Mutating a nanobody against a secoisolariciresinol dehydrogenase-like protein

The chemical problem at this site was to match a surface that mixed acidic side chains, exposed hydrophobic ones and open backbone. Burying a carboxylate costs hydration unless a polar partner makes up for it, whereas hydrocarbon prefers a close, dry fit. The target was a secoisolariciresinol dehydrogenase-like sequence from Pentapetalae, possibly a single domain, and the binder was a 121-residue nanobody. All structures and outcomes came from calculations on the interface, with nothing measured at the bench.

Target: MAATAQVLTSITRRLEGKVALITGAASGIEECTAKLFSQNGAKVVIADVQDELGLSVVEAIGPINSTYVHYDVTNEDDVKNAVDKTISI

Starting nanobody: QVQLVESGGGLVQAGGSLRLSCTASGYTDGAYVMAWYRQAPGKERELVAAITKKGRADYADSVKGRFTISRDNTKNTVSLQMDSLKPEDTAVYYCNAERFDYVDYEIHTFWGQGTQVTVSS

A model of the two together, with the target as the first chain:
Amino acid sequence: MAATAQVLTSITRRLEGKVALITGAASGIEECTAKLFSQNGAKVVIADVQDELGLSVVEAIGPINSTYVHYDVTNEDDVKNAVDKTISI
Amino acid sequence: QVQLVESGGGLVQAGGSLRLSCTASGYTDGAYVMAWYRQAPGKERELVAAITKKGRADYADSVKGRFTISRDNTKNTVSLQMDSLKPEDTAVYYCNAERFDYVDYEIHTFWGQGTQVTVSS
């Protein structure tokens, strides 16, 4: 099942069982997206180059429903690793 | 190299308590997440509880209110206080640690050998 991105206006578990890879999620809109997705039942992979900030997003969401991966969009190995991590959970 | 050593397992009556402990050795900076998993016979390994370096703790629904995870970053130790134990909690419990390595930018995962918890009715 492909991951589905939706913005929800209420707390429901519409994303239960889904796994989302969210790039740039250490800050900004992407961080907010990660938090919203996890509130709706998704597990989220936080992909960023800002390692300390990305790890702090895992702290905020919780370690059962989130994880962090170092992700530089210009690095093919990082892209592959991020996808592999997302599939494995 | 990180090595994880669990202790505290054993046989206990239903309604009883056990405290599991796990010490990580080989590193001083600690893991960013430490966790307990369990595996009952014929079942897949499942996450029980996890705790971040700064103390955010999350639990599987099946153990909320009965189990408490805690960690001591100065001793690199994670503990699981298990109260109100049920026969369904019978499993091998595994300590797990995830450490972010700033040299290769990878999360490295380490597992303990496991400790048996048996809850009799």

Numbering ran sequentially along each chain, with no antibody scheme. At the start, the nanobody's CDR1 touched target Leu55, Pro63 and Thr67. CDR2 covered target Glu59 and the Gly62 to Ile64 loop, while CDR3 met target Asp51, Glu52, Tyr68 and His70. Each mutant was compared with the parent, meaning the best design up to then. Mutations always refer to the nanobody.

1. The D58E, Y59S mutant was predicted to bind better and became the parent. In CDR2, Glu58 kept the aspartate's packing on target Gly62, Pro63 and Ile64 and added a hydrogen bond to the Ile64 backbone, plausibly through its longer reach. Position 59 only grazed target Ile64 either way.

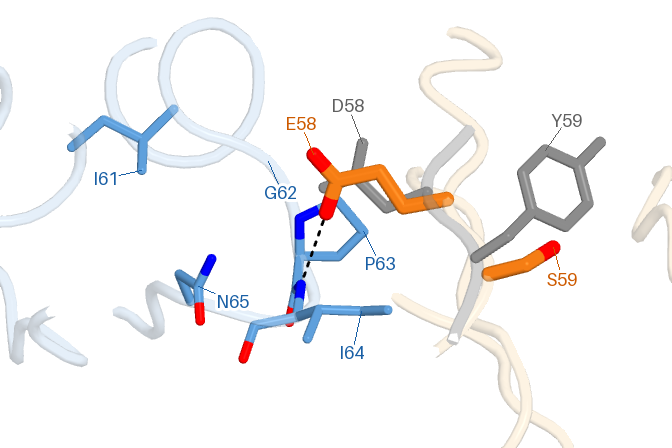
D58E and Y59S beside target Gly62, Pro63 and Ile64, with old side chains in gray, new ones in orange and target residues in blue. These views use one predicted model apiece and draw its polar contacts as dashes; the text goes by what most predictions agree on, which may be fewer bonds.

2. Combining Y32V, A50V, R56F and I107P was computed to be highly unfavorable, so the parent stayed. In the parent, Tyr32 hydrogen-bonded to target Thr67, Ala50 lay on target Pro63, and Arg56 bonded to the target backbone from Glu59 to Ile61. The mutant could not be placed reliably, leaving no new contacts to explain the drop.

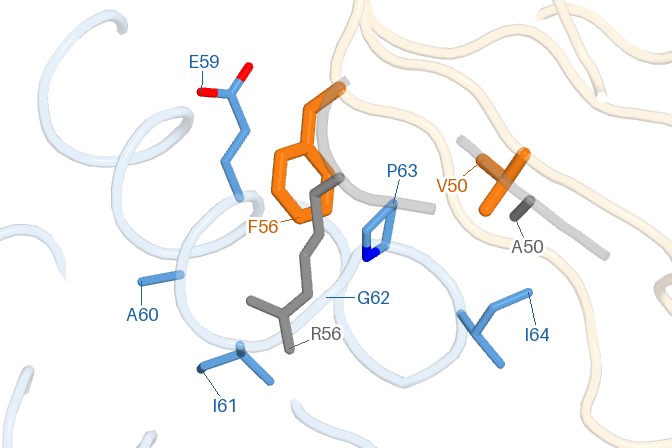
R56F and A50V with target residues Glu59 through Ile64.

3. Y105H with I107N was computed to be favorable, and both were kept. In CDR3, His105 preserved the tyrosine's packing on target His70 and added a hydrogen bond to target Asp51. Asn107 bonded to the backbone of target Tyr68, which isoleucine had merely brushed. Both new side chains apparently suited the polar groups nearby, and the nanobody's Tyr32 and Tyr102 gained contacts too.

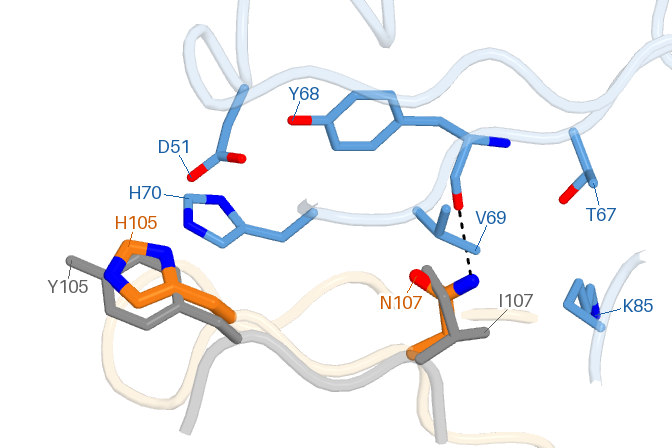
Y105H and I107N near target Asp51, Tyr68 and His70.

4. R56K plus F100Y gave a mutant predicted to bind worse, and it was dropped. Of arginine's three backbone partners on the target, Lys56 kept only Ala60. Tyr100 gained hydrogen bonds to target Asp51 and His70 but lost phenylalanine's contact with Leu55. The hydroxyl may have displaced the ring, though either mutation could have been responsible.

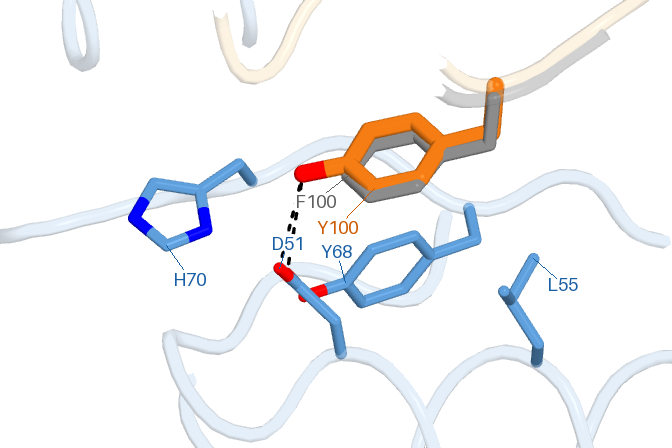
F100Y among target Asp51, Leu55, Tyr68 and His70.

5. The pair Y32R and K54R was computed to be unfavorable and was not retained. Tyr32 had touched target Leu55 and Val58 and bonded to Thr67 and the Tyr68 backbone, while Arg32 kept only Leu55. Position 54 still lay against target Glu59 but lost a backbone hydrogen bond. A charge beside leucine was one possible cost.

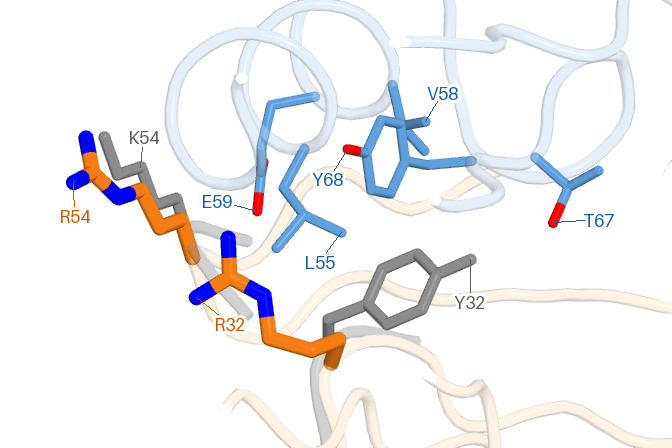
Y32R and K54R with target Leu55, Val58, Glu59 and Thr67.

6. With Y102F and E106R, the nanobody was predicted to bind better, making this the new parent. Phe102 covered target Asp51, Glu52 and Leu55 just as tyrosine had. Glu106 had lacked a stable partner, but Arg106 formed a salt bridge with target Asp78 and rested on Asn81. Reversing the charge next to an acidic helix was the likelier source of the gain.

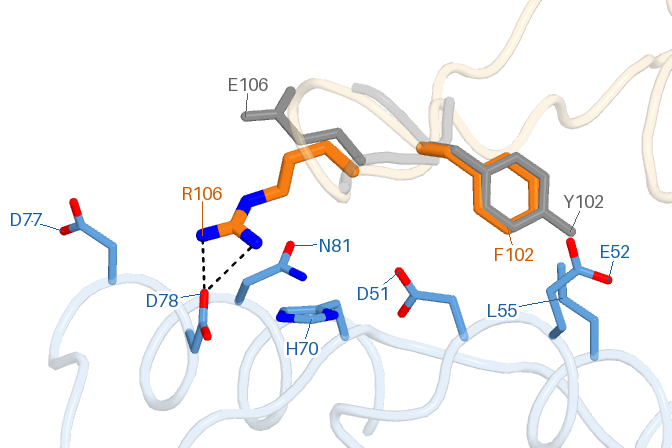
Y102F and E106R with target Asp51, Glu52, Leu55, Asp78 and Asn81.

7. H105G together with R106K was predicted to bind worse, leaving the parent in place. Gly105 lost the bond to target Asp51 and hardly reached His70. Lys106 kept the positive charge yet held neither target Asp78 nor Asn81, suggesting that arginine's reach and broad guanidinium group mattered.

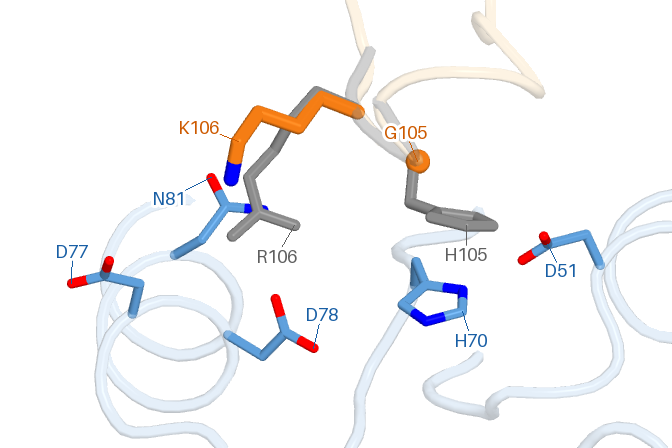
R106K and H105G near target Asp51, His70, Asp78 and Asn81.

8. Much worse binding was predicted for E58L with H105R, and the mutant was set aside. The nanobody adopted a different pose. Leu58 lay on target Leu55, Val58, Glu59 and Pro63 instead of following the loop to Ile64, and Arg105 traded target Asp51 and His70 for a backbone hydrogen bond with Asn75. With the whole binder moved, this said little about either side chain in the original arrangement.

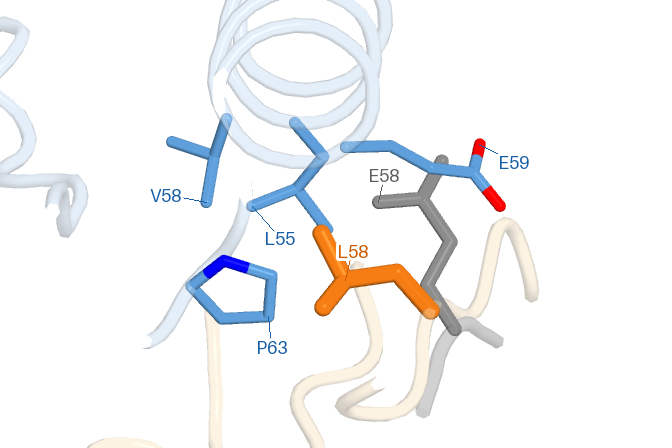
E58L with target Leu55, Val58, Glu59 and Pro63, the old binder laid onto the new pose.

9. A50P and F102M were computed to be roughly neutral together, so the parent stood. Pro50 added target Ile64 to alanine's contact with Pro63, while Met102 kept target Asp51 but lost Glu52 and Leu55. A small gain and a small loss may have cancelled.

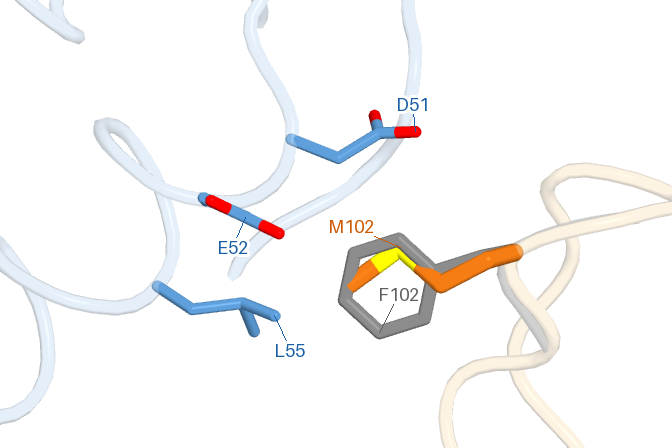
F102M beside target Asp51, Glu52 and Leu55.

10. The mutant carrying A31I, E58D, V103G and N107S was predicted to bind worse and was discarded. Positions 31 and 103 had no lasting target contact before or after. Asp58 touched only target Ile64, without glutamate's backbone bond, and Ser107 lost the bond to the target Tyr68 backbone. Both shorter side chains seemed to fall short of their partners.

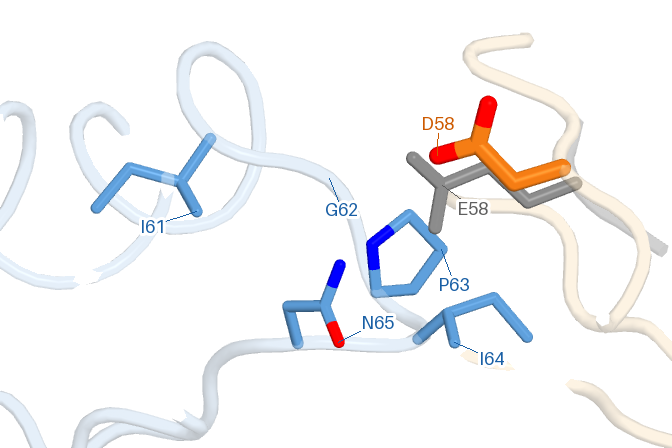
E58D along the target loop containing Gly62, Pro63 and Ile64.

11. Predicted binding hardly changed with F102Y and H105R, and neither was adopted. Tyr102 gained a hydrogen bond to target Glu52 but left Leu55. Arg105 stayed on target His70 and replaced histidine's hydrogen bond to Asp51 with a salt bridge. Arginine could therefore fit here, though with no net benefit in this pairing.

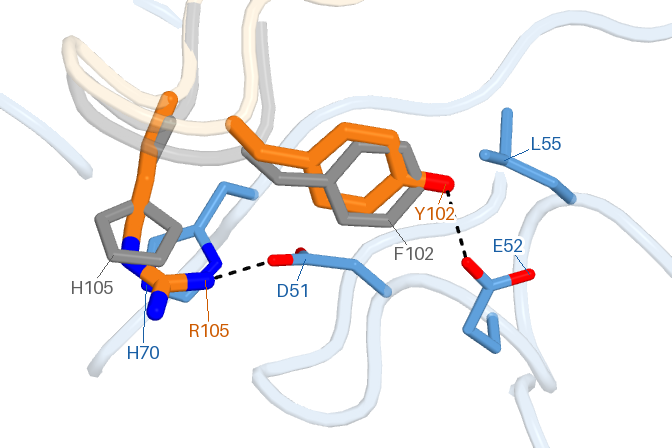
F102Y and H105R with target Asp51, Glu52, Leu55 and His70.

12. Y32V with K54Y was predicted to bind about as well as the parent, which remained. Val32 held target Leu55 but not Val58, and Tyr54 lay on target Glu59 without the former backbone bond. Neither the ring at 32 nor the charge at 54 appeared essential.

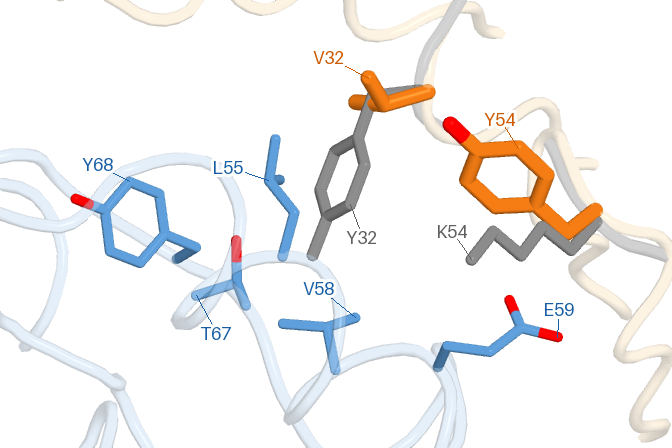
Y32V and K54Y near target Leu55, Val58 and Glu59.

13. Pairing Y32V with F100S was computed to be strongly unfavorable, and the parent was unchanged. Val32 again kept only target Leu55. Phe100 had spanned target Asp51, Leu55, Tyr68 and His70, whereas Ser100 just skimmed Leu55. The nanobody's Val33, Lys54 and Arg106 also lost contacts, although Arg106 gained a salt bridge to target Asp77. Since Y32V had been tolerated in mutant 12, removing the Phe100 ring was the probable cause.

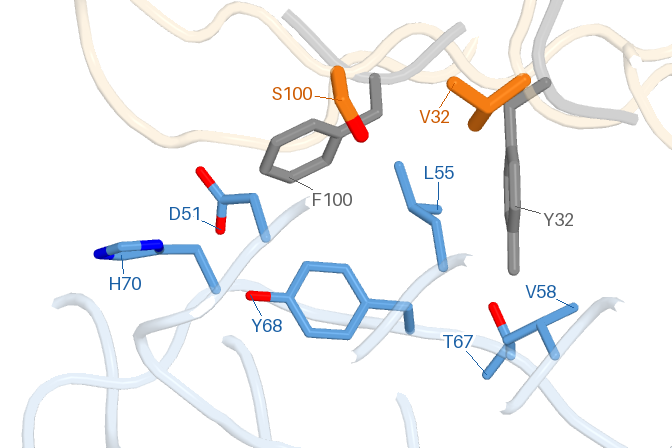
Y32V and F100S with target Asp51, Leu55, Val58, Tyr68 and His70.

14. The I51V, R56I mutant came out about even in predicted binding and was not carried forward. Position 51 remained at the fringe of target Pro63. Ile56 gave up all of arginine's hydrogen bonds to the target backbone and scarcely met Glu59 and Pro63. The contacts did not explain why this cost so little, but it argued against blaming those bonds alone for mutant 4.

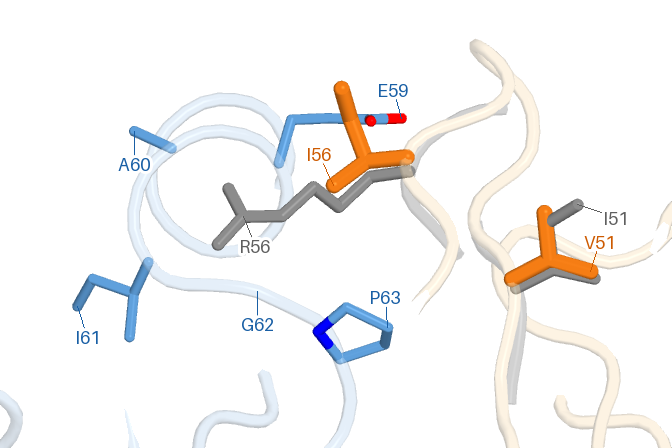
R56I and I51V with target Glu59 through Pro63.

15. A31I, E58L, D104T and H105R together were predicted to bind better, and all four entered the parent. Positions 31 and 104 made no persistent target contact. Leu58 lost glutamate's hold on the target loop, only grazing Pro63 and Asn65, and Arg105 bonded to target His70 instead of Asp51. Elsewhere, the nanobody's Ala50 reached target Ile64, Thr52 reached Gly62 and Lys53 made a backbone bond with Glu59, while Arg56 lost its bond to Glu59. Shedding two acids against an acidic target may have helped. Yet E58L and H105R had fared poorly in mutant 8, so their effect evidently depended on context.

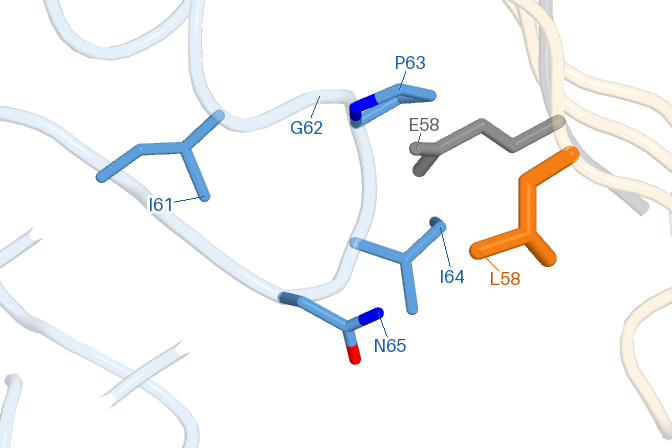
E58L beside target Gly62, Pro63, Ile64 and Asn65.

16. For A50L with R106H the prediction was far worse binding, so both were rejected. Leu50 touched the same target Pro63 and Ile64 as alanine. His106 lost arginine's salt bridge to target Asp78, its bond to the Asp77 backbone and its packing on Asn81. The nanobody's Tyr32, Thr52 and Lys53 lost contacts too, although Arg56 regained one. Losing the arginine and crowding at position 50 were both plausible causes.

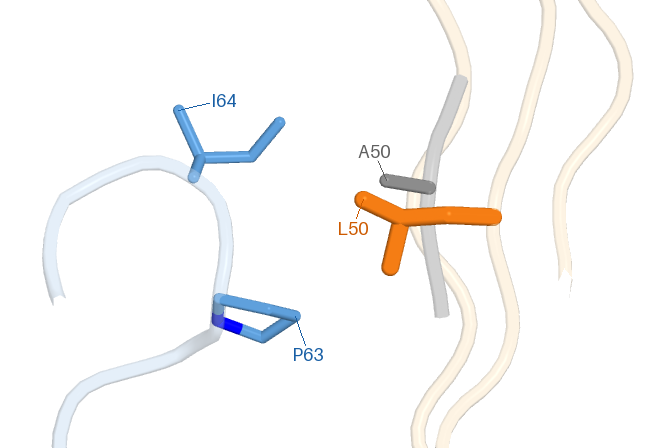
A50L against target Pro63 and Ile64.

17. K53S, L58D, S59Y and R105H were computed to be unfavorable as a set and were not kept. Ser53 lost the backbone bond with target Glu59. Asp58 packed on target Pro63 and Ile64, Tyr59 brushed Ile64, and His105 bonded to target Asp51 while still lying on His70. However, the nanobody's Tyr32, Ala50 and Thr52 each lost a packing contact. Removing positive charge and restoring an acid may also have hurt.

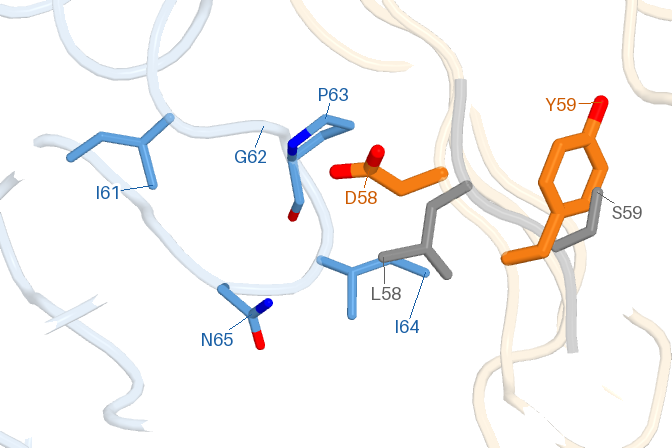
L58D and S59Y along target Ile61 through Asn65.

The best design overall was mutant 15, which had a confidently modelled interface and was predicted to bind far better than the start. It carried A31I, D58L, Y59S, Y102F, D104T, Y105R, E106R and I107N.

Final nanobody: QVQLVESGGGLVQAGGSLRLSCTASGYTDGIYVMAWYRQAPGKERELVAAITKKGRALSADSVKGRFTISRDNTKNTVSLQMDSLKPEDTAVYYCNAERFDFVTRRNHTFWGQGTQVTVSS

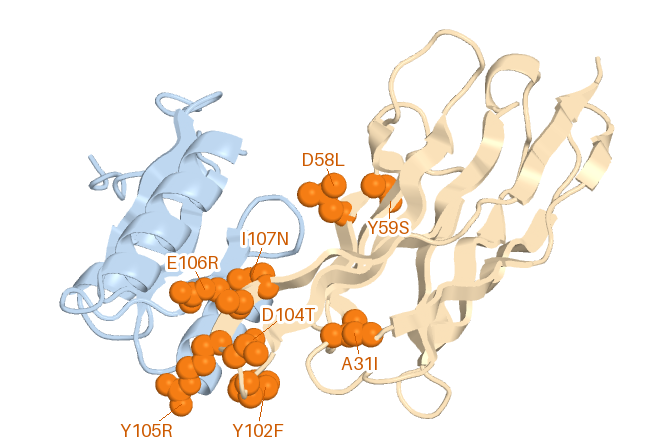
The whole final complex, with the target in pale blue, the binder in pale orange and side chains that differ from the start as orange spheres.

For this target, the predictions favored a CDR3 with Phe100 lying across target Asp51, Leu55, Tyr68 and His70, and Arg106 reaching target Asp78 and Asn81. Around them they favored a ring at 102, histidine or arginine at 105 against target His70, and Asn107 on the target Tyr68 backbone. Tyrosine or valine at 32 covered target Leu55, and a compact residue at 50 suited target Pro63 and Ile64. Thr52 and its CDR2 neighbors held target Glu59, with some freedom at 54 and 56. The choices to avoid were serine at 100, lysine or histidine at 106, glycine at 105, arginine at 32, aspartate at 58, and valine or leucine at 50. Each was tested only alongside other mutations, so these remained inferences about predicted binding.